# Designing an antibody against ThiS

The target is thiamine biosynthesis protein ThiS from Desulfotignum: MEIELRLYGGLNRYAPDGQTCSACLVAPSATISDAVTRLGIPGTVHITVLRNGRREDMSTRLEPGDTLTLLPDIDGG

The starting antibody Fv, numbered sequentially along each chain: VH: EVQLVQSGAEVKKPGSSVKVSCKASGYTFTYSLINWVRQAPGQGLEWMGEIDLLSDDTFYAQKFQGRVTITADKSTSTAYMELSSLRSEDTAVYYCARELFDVIKLGMFDYWGQGTTVTVSS VL: DIQMTQSPSSLSASVGDRVTITCRISENVYSMLAWYQQKPGKAPKLLIYAADSLEDGVPSRFSGSGSGTDFTLTISSLQPEDFATYYCQHGKKPPLTFGQGTKLEIK

In silico complex, binder last:
């Protein structure tokens, strides 16, 4: 199934073509965690993940046409 | 308080370029995006493009691709929009607008500059 | 590009009236929708974010509802200062497009 990735704050450097927006093919039963893990973001890089504009558990199953948005964690103090 | 203060009105000839500035204050400039939106007389709002101030990545509306350049100077917390090859239909008010890296408000513009009138006439 | 269509394009109403403006969108934007108010000669002002959340300092007579492709801005009791043009805008992905606007005139 196809989902859309949106990458902010320079996180697009982990995408294959460096794109801030791209289509991504995932398995029909893929979770948020499965899709994010495929980017290979280092464990030292802290991120916030949104599904369709909302924070959801990383174990949440994706649906066709979902948008995953990745933001760098901004520590506001 | 958050403020976006834009440069003053400009009168330009067709074929020239304009560069509008947008100075931000009252927040952490680099933890945001600046978007540029224009409005021709009597018309609606038209999104032109954005800059991600953490990465300097830009995204431009297809209509302006090749004519618009959005930049920033992080040392002065100032964003710039340059539009080249001006025509009479580019006569408009140009706004800068803040977009935060915010779980709920991402993609939305909570503060706007006062607008810069650009008039293109022969 | 995501197309956004507002209805009506203009309307006239009296002080105290309940007014509803709708925004129909060419694809699912979930709750990633904002409403703006623009008075003549002024910059737009954010009213509603995330479809139904009221921006700080905005009077409680303004409310938003909807999700997906159909959204509504409601003014529960019109005031004279509500004369303005209203725009919806999606935040799903660039280009971050606007509706064509709804001009609200007070009788």

All structures here are computer models, and the effects on binding are predicted from them rather than measured.

## Heavy Y31E/S55L

Problem: Heavy Tyr31 rests against target Ile74, while heavy Ser55 grazes target Gly9 and Gly10. What happens when they become glutamate and leucine?

Solution: Predicted affinity decreases sharply, and the starting antibody remains the reference, the best design so far. No reliable pose emerges. A charge beside hydrophobic target Ile74, or extra bulk against the glycine loop, could be responsible.

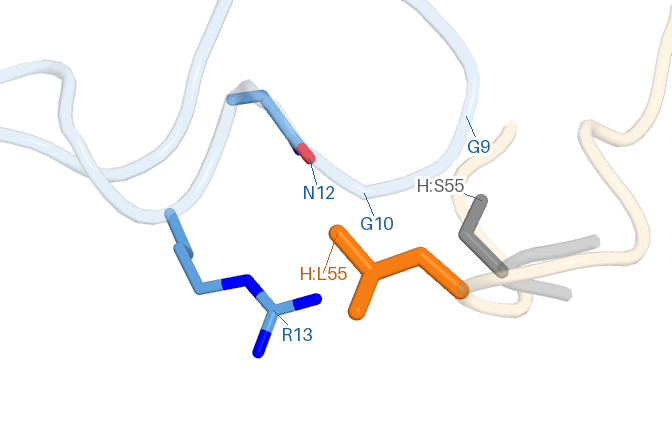
Heavy S55L, with the old side chain gray, the new one orange, and target Gly9, Gly10, Asn12 and Arg13 blue. Only one of the repeated predictions is pictured each time, with dashes for its possible hydrogen bonds; the text counts only contacts that most of the models share.

## Heavy E50D/S55T

Problem: Heavy Glu50 lightly touches target Arg6, and heavy Ser55 borders the same glycines. How does shortening the acid while adding a methyl group to the serine play out?

Solution: This design is a much poorer predicted binder and cannot be placed with confidence. Aspartate may fall short of the arginine, or branched threonine may crowd the loop.

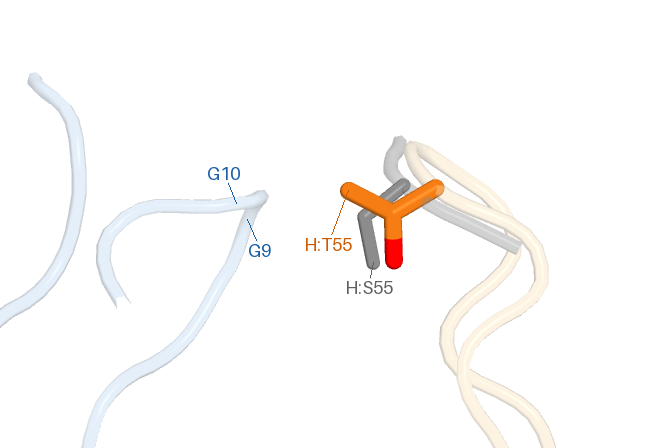
Heavy S55T beside target Gly9 and Gly10.

## Heavy S55G/L106I

Problem: Heavy Ser55, beside target Gly9 and Gly10, loses its side chain. Heavy Leu106, lying against target Tyr8 and Leu71, becomes isoleucine. What follows?

Solution: The modelled interaction gets stronger, and both mutations enter the reference. Each position keeps its partners, while heavy Phe101 gains contact with target Gly9. The binding loops may settle more snugly, though neither mutation can be credited alone.

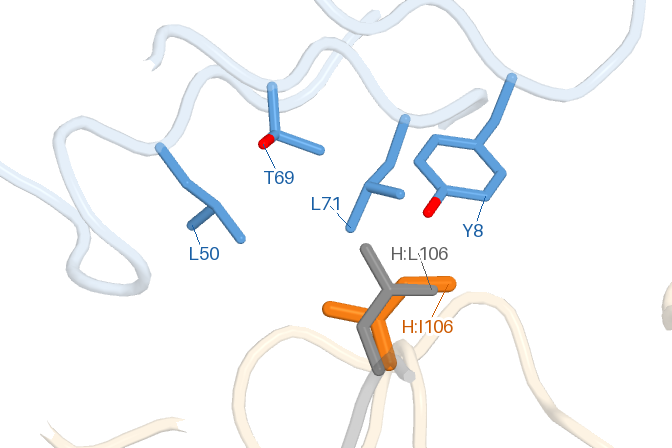
Heavy L106I with target Tyr8, Leu50, Thr69 and Leu71.

## Heavy I106L / light P94I

Problem: Heavy Ile106 contacts target Tyr8 and Leu71, and light Pro94 sits against target Arg6. What if leucine returns and the proline becomes isoleucine?

Solution: The design comes out behind in the prediction. Heavy Leu106 loses target Leu71, heavy Phe101 loses target Pro72, and light Ile94 only brushes the arginine. Looser packing is the likely cost.

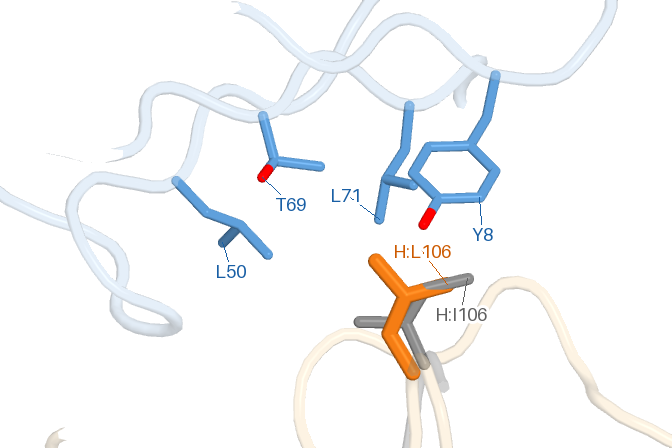
Heavy I106L with target Tyr8, Leu50, Thr69 and Leu71.

## Light L96R

Problem: Light Leu96, in CDR-L3, makes no consistent contact with the target. Does an arginine here matter?

Solution: Predicted affinity increases, making this the reference. Light Arg96 lies near target Arg6, which should be repulsive, and heavy Val103 loses target Leu50. However, heavy Glu99 gains a hydrogen bond to target Tyr8. Perhaps the new arginine helps orient the antibody's acidic side chains, which in turn offset its charge.

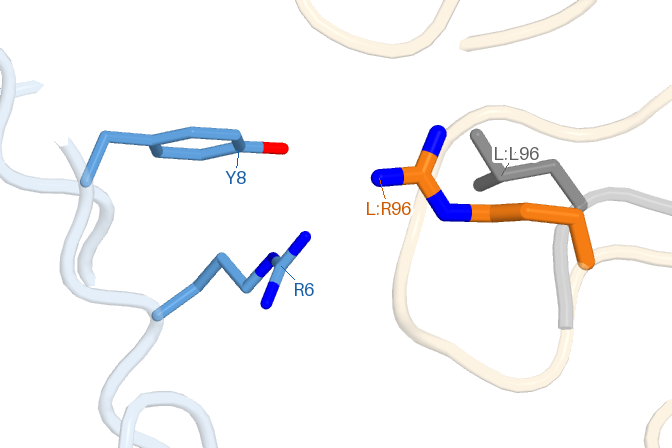
Light L96R near target Arg6 and Tyr8.

## Heavy L54P / light P94I

Problem: Heavy Leu54 covers target Gly9 and Pro72, and light Pro94 meets target Arg6. What comes of adding a proline to one loop and replacing it with isoleucine in the other?

Solution: The modelled interaction gets far weaker. Light Ile94 still meets the arginine, but heavy Pro54 misses target Pro72. Target Tyr8 switches its hydrogen bond from heavy Glu99 to light Arg96. New packing against target Thr20 and Leu50 apparently cannot compensate.

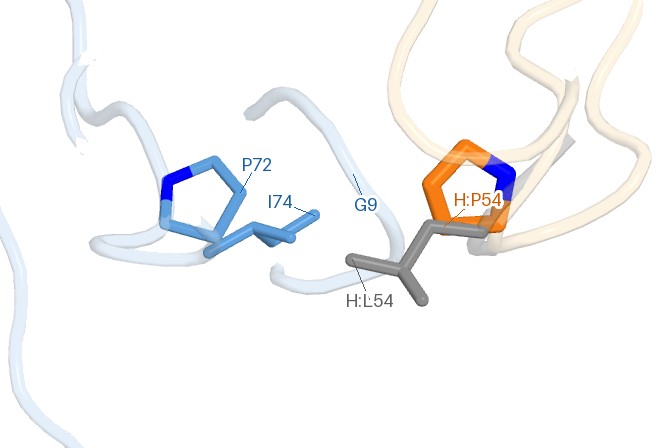
Heavy L54P with target Gly9, Pro72 and Ile74.

## Heavy G55S / light P94R

Problem: Heavy Gly55 skims target Gly9 and Gly10, while light Pro94 leans on target Arg6. How do serine and arginine fare in their places?

Solution: The design falls far behind in the prediction. Heavy Ser55 packs against target Gly9 and light Arg94 hydrogen-bonds to target Thr20, but the reference's salt bridge between heavy Glu50 and target Arg6 disappears. Another positive charge may be more than this region tolerates.

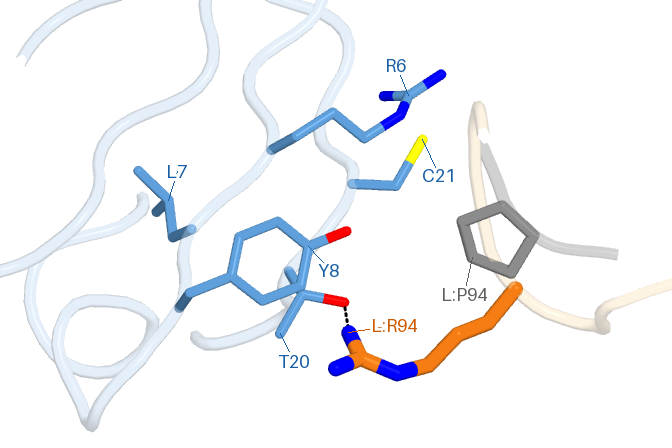
Light P94R with target Arg6, Tyr8, Thr20 and Cys21.

## Heavy L54P

Problem: Heavy Leu54 spans target Gly9 and Pro72. What does proline do here on its own?

Solution: Predicted affinity decreases. The contact with target Gly9 survives, but that with target Pro72 goes. Leucine's reach therefore seems useful, although proline may also constrain the CDR-H2 backbone unfavorably.

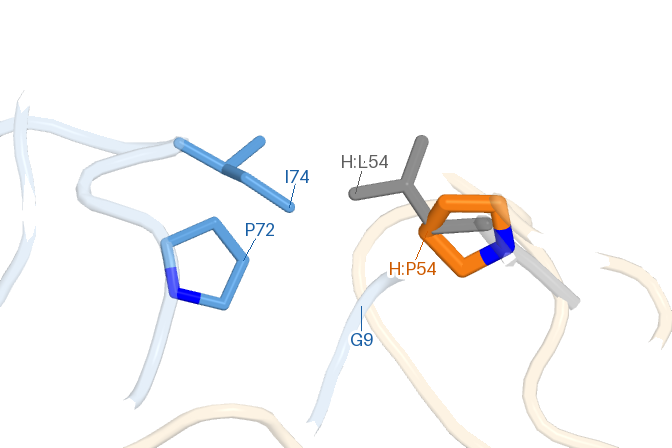
Heavy L54P beside target Gly9, Pro72 and Ile74.

## Heavy G55S / light P94E

Problem: Heavy Gly55, at the edge of target Gly9 and Gly10, becomes serine. Light Pro94, against target Arg6, becomes glutamate. Which way does the prediction move?

Solution: This is a poorer predicted binder. Heavy Ser55 stays peripheral. Light Glu94 forms a salt bridge with target Arg6, but heavy Glu50 loses its own. Trading one bridge for another probably fails to repay the loss of proline's rigidity, even with new hydrogen bonds to target Arg6 and Arg54.

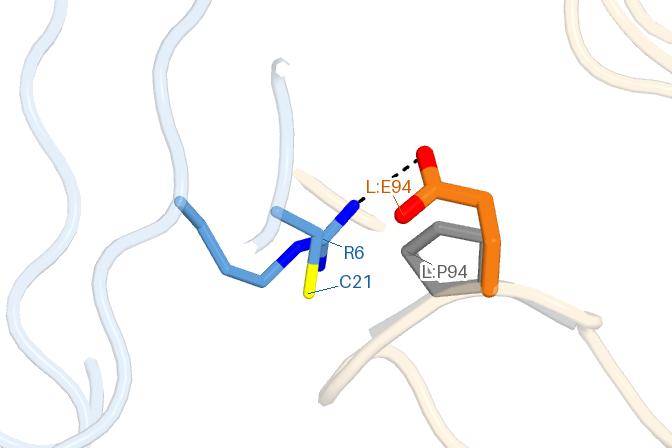
Light P94E with target Arg6 and Cys21.

## Heavy D52I/F101W

Problem: Heavy Asp52 hydrogen-bonds to the backbone of target Gly9, and heavy Phe101 nestles among target Tyr8, Gly9, Pro72 and Ile74. What do isoleucine and tryptophan bring?

Solution: Predicted affinity decreases steeply, and the model finds no dependable binding position. Isoleucine's side chain cannot make that hydrogen bond, and tryptophan may be too large. Either could explain the result.

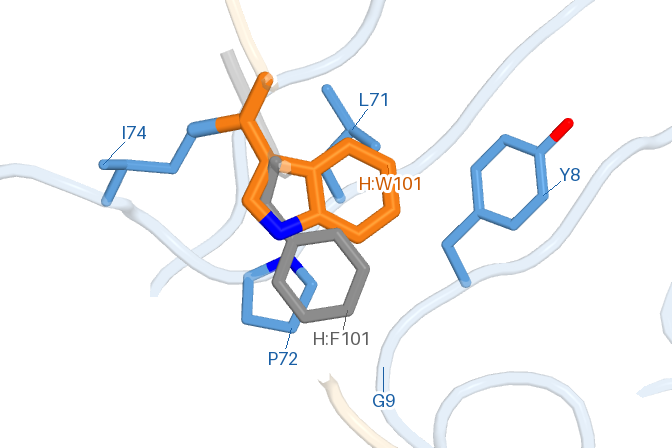
Heavy F101W among target Tyr8, Gly9, Leu71, Pro72 and Ile74.

## Heavy I106L / light P94M

Problem: Heavy Ile106 touches target Tyr8 and Leu71, and light Pro94 touches target Arg6. What about leucine paired with methionine?

Solution: Predicted affinity is essentially unchanged, so the reference stays. Heavy Leu106 shifts from target Tyr8 to Thr69, keeping Leu71, and heavy Glu99 loses its hydrogen bond. Light Met94 lies against target Arg6 and Cys21, with a backbone hydrogen bond to target Glu4. Gains and losses across the interface seem to cancel.

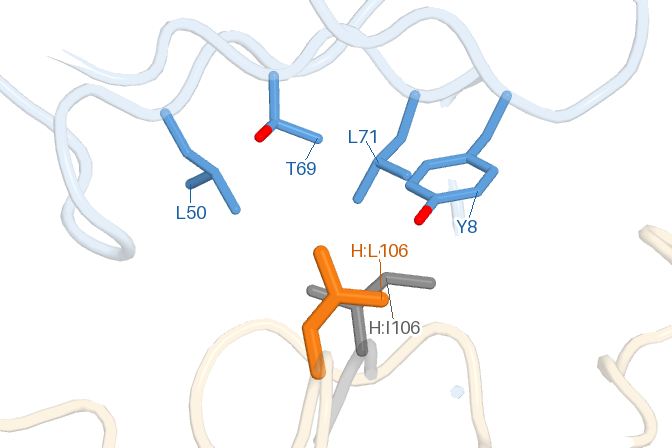
Heavy I106L near target Tyr8, Leu50, Thr69 and Leu71.

## Heavy L33I

Problem: Heavy Leu33, in CDR-H1, presses against target Tyr8. Does switching to its isomer make a difference?

Solution: The modelled interaction becomes much weaker. Heavy Ile33 still touches the tyrosine, but the hydrogen bond from heavy Glu99 to that residue is lost. Branching closer to the backbone may disturb the local fit, with no new contacts to compensate.

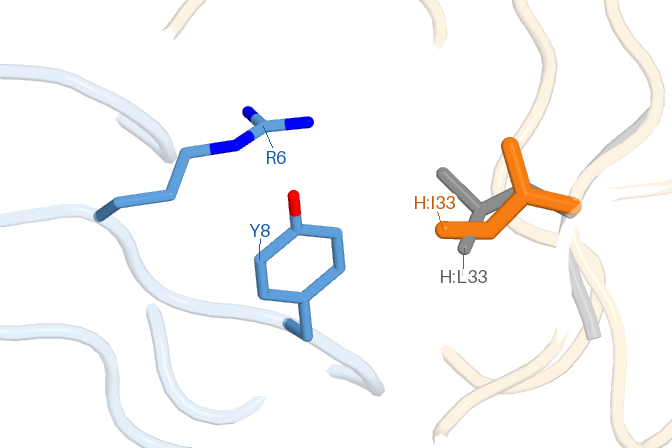
Heavy L33I with target Arg6 and Tyr8.

## Heavy G55S/V103A

Problem: Heavy Gly55 grazes target Gly9 and Gly10, and heavy Val103 rests on target Arg55. What results from restoring serine and trimming valine to alanine?

Solution: The design comes out ahead in the prediction and becomes the reference. Heavy Ser55 still only skims the glycines, heavy Ala103 brushes target Thr48, Leu50, Gly53, Arg55 and Leu71, and heavy Ile106 loses target Leu71. These contacts do not explain the gain.

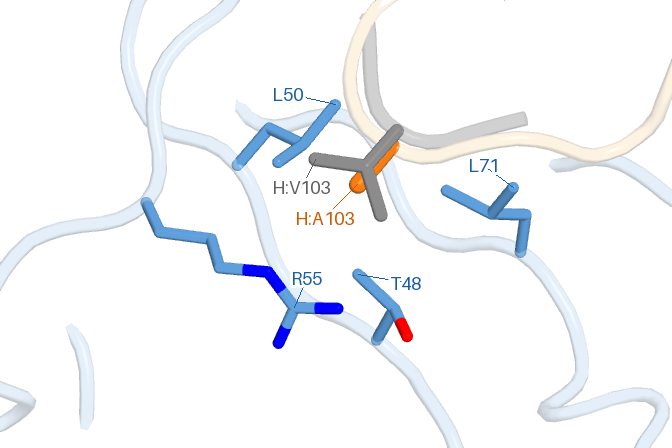
Heavy V103A with target Thr48, Leu50, Arg55 and Leu71.

## Heavy L54P/A103V

Problem: Heavy Leu54 contacts target Gly9 and Pro72, while heavy Ala103 sits lightly on the patch around target Leu50. How do proline and valine compare?

Solution: They make a poorer predicted binder. Heavy Val103 adds no firm contact, and heavy Pro54 again fails to reach target Pro72. Given its earlier effect alone, the proline could account for this.

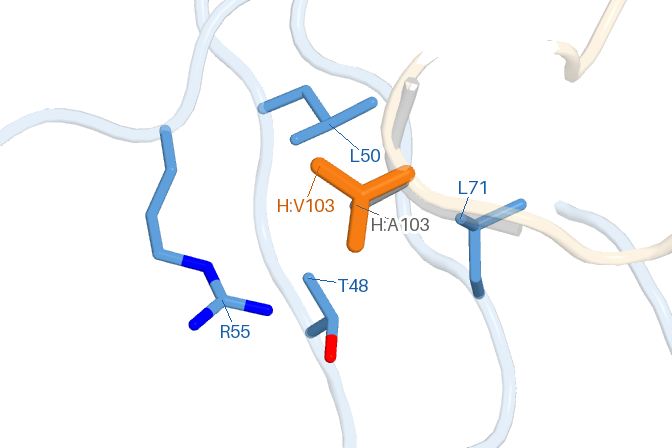
Heavy A103V with target Thr48, Leu50, Arg55 and Leu71.

## Heavy A103V / light P94I

Problem: Heavy Ala103 skirts target Leu50 and its neighbors, and light Pro94 abuts target Arg6. What if they become valine and isoleucine?

Solution: Predicted affinity decreases greatly. Heavy Val103 packs against target Leu50 and light Ile94 retains the arginine. Although some contacts form elsewhere, light Lys93 loses its salt bridge to target Glu4, heavy Asp57 loses target Thr20, and heavy Phe101 loses target Pro72. This suggests an unfavorable shift of the whole interface.

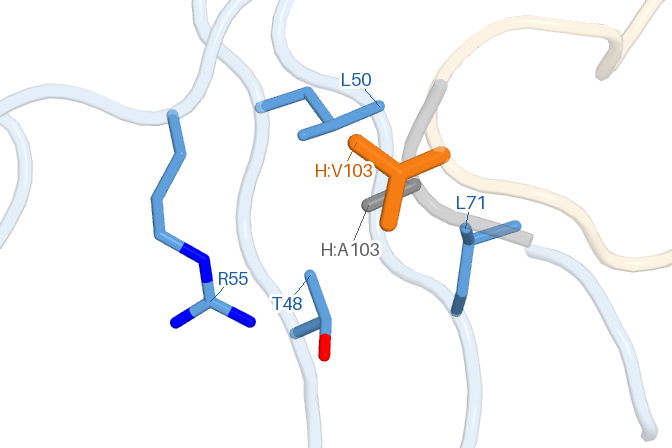
Heavy A103V beside target Thr48, Leu50, Arg55 and Leu71.

## What ThiS wants from a binder

The best design carries heavy V103A/L106I and light L96R, with heavy position 55 back at serine. It is a far better predicted binder than the starting antibody.

Its sequence: VH: EVQLVQSGAEVKKPGSSVKVSCKASGYTFTYSLINWVRQAPGQGLEWMGEIDLLSDDTFYAQKFQGRVTITADKSTSTAYMELSSLRSEDTAVYYCARELFDAIKIGMFDYWGQGTTVTVSS VL: DIQMTQSPSSLSASVGDRVTITCRISENVYSMLAWYQQKPGKAPKLLIYAADSLEDGVPSRFSGSGSGTDFTLTISSLQPEDFATYYCQHGKKPPRTFGQGTKLEIK

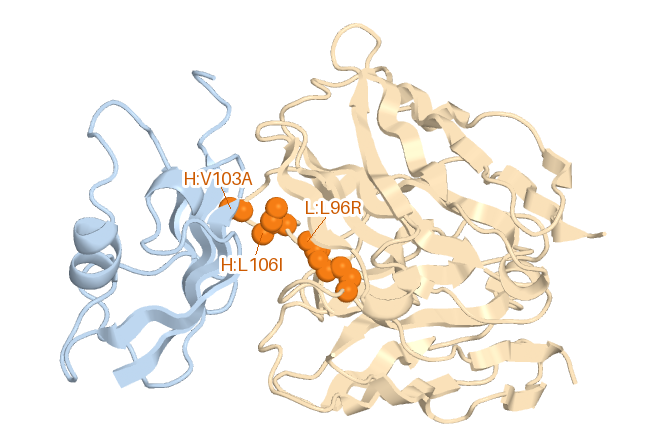
The final complex, with the target pale blue, the antibody pale orange, and side chains that differ from the start as orange spheres.

The predictions favor closely fitted hydrophobic side chains over target Tyr8, Gly9, Pro72 and Ile74, supplied by heavy Tyr31, Leu33, Leu54, Phe101 and Ile106. Acids provide polar anchors: heavy Glu50 pairs with target Arg6, heavy Asp52 with the backbone of target Gly9, heavy Asp57 with target Asn12, and heavy Glu99 with target Tyr8. Light Lys93 bridges to target Glu4, while light residues 30 to 32 cover the target loop from Asn52 to Arg54.

They also favor arginine at light 96 and, on evidence from paired mutations only, small residues at heavy 55 and 103 and proline at light 94, where only the design with methionine holds level. They argue against isoleucine at heavy 33, proline at heavy 54, and combinations that shorten or remove the acids at heavy 50 and 52.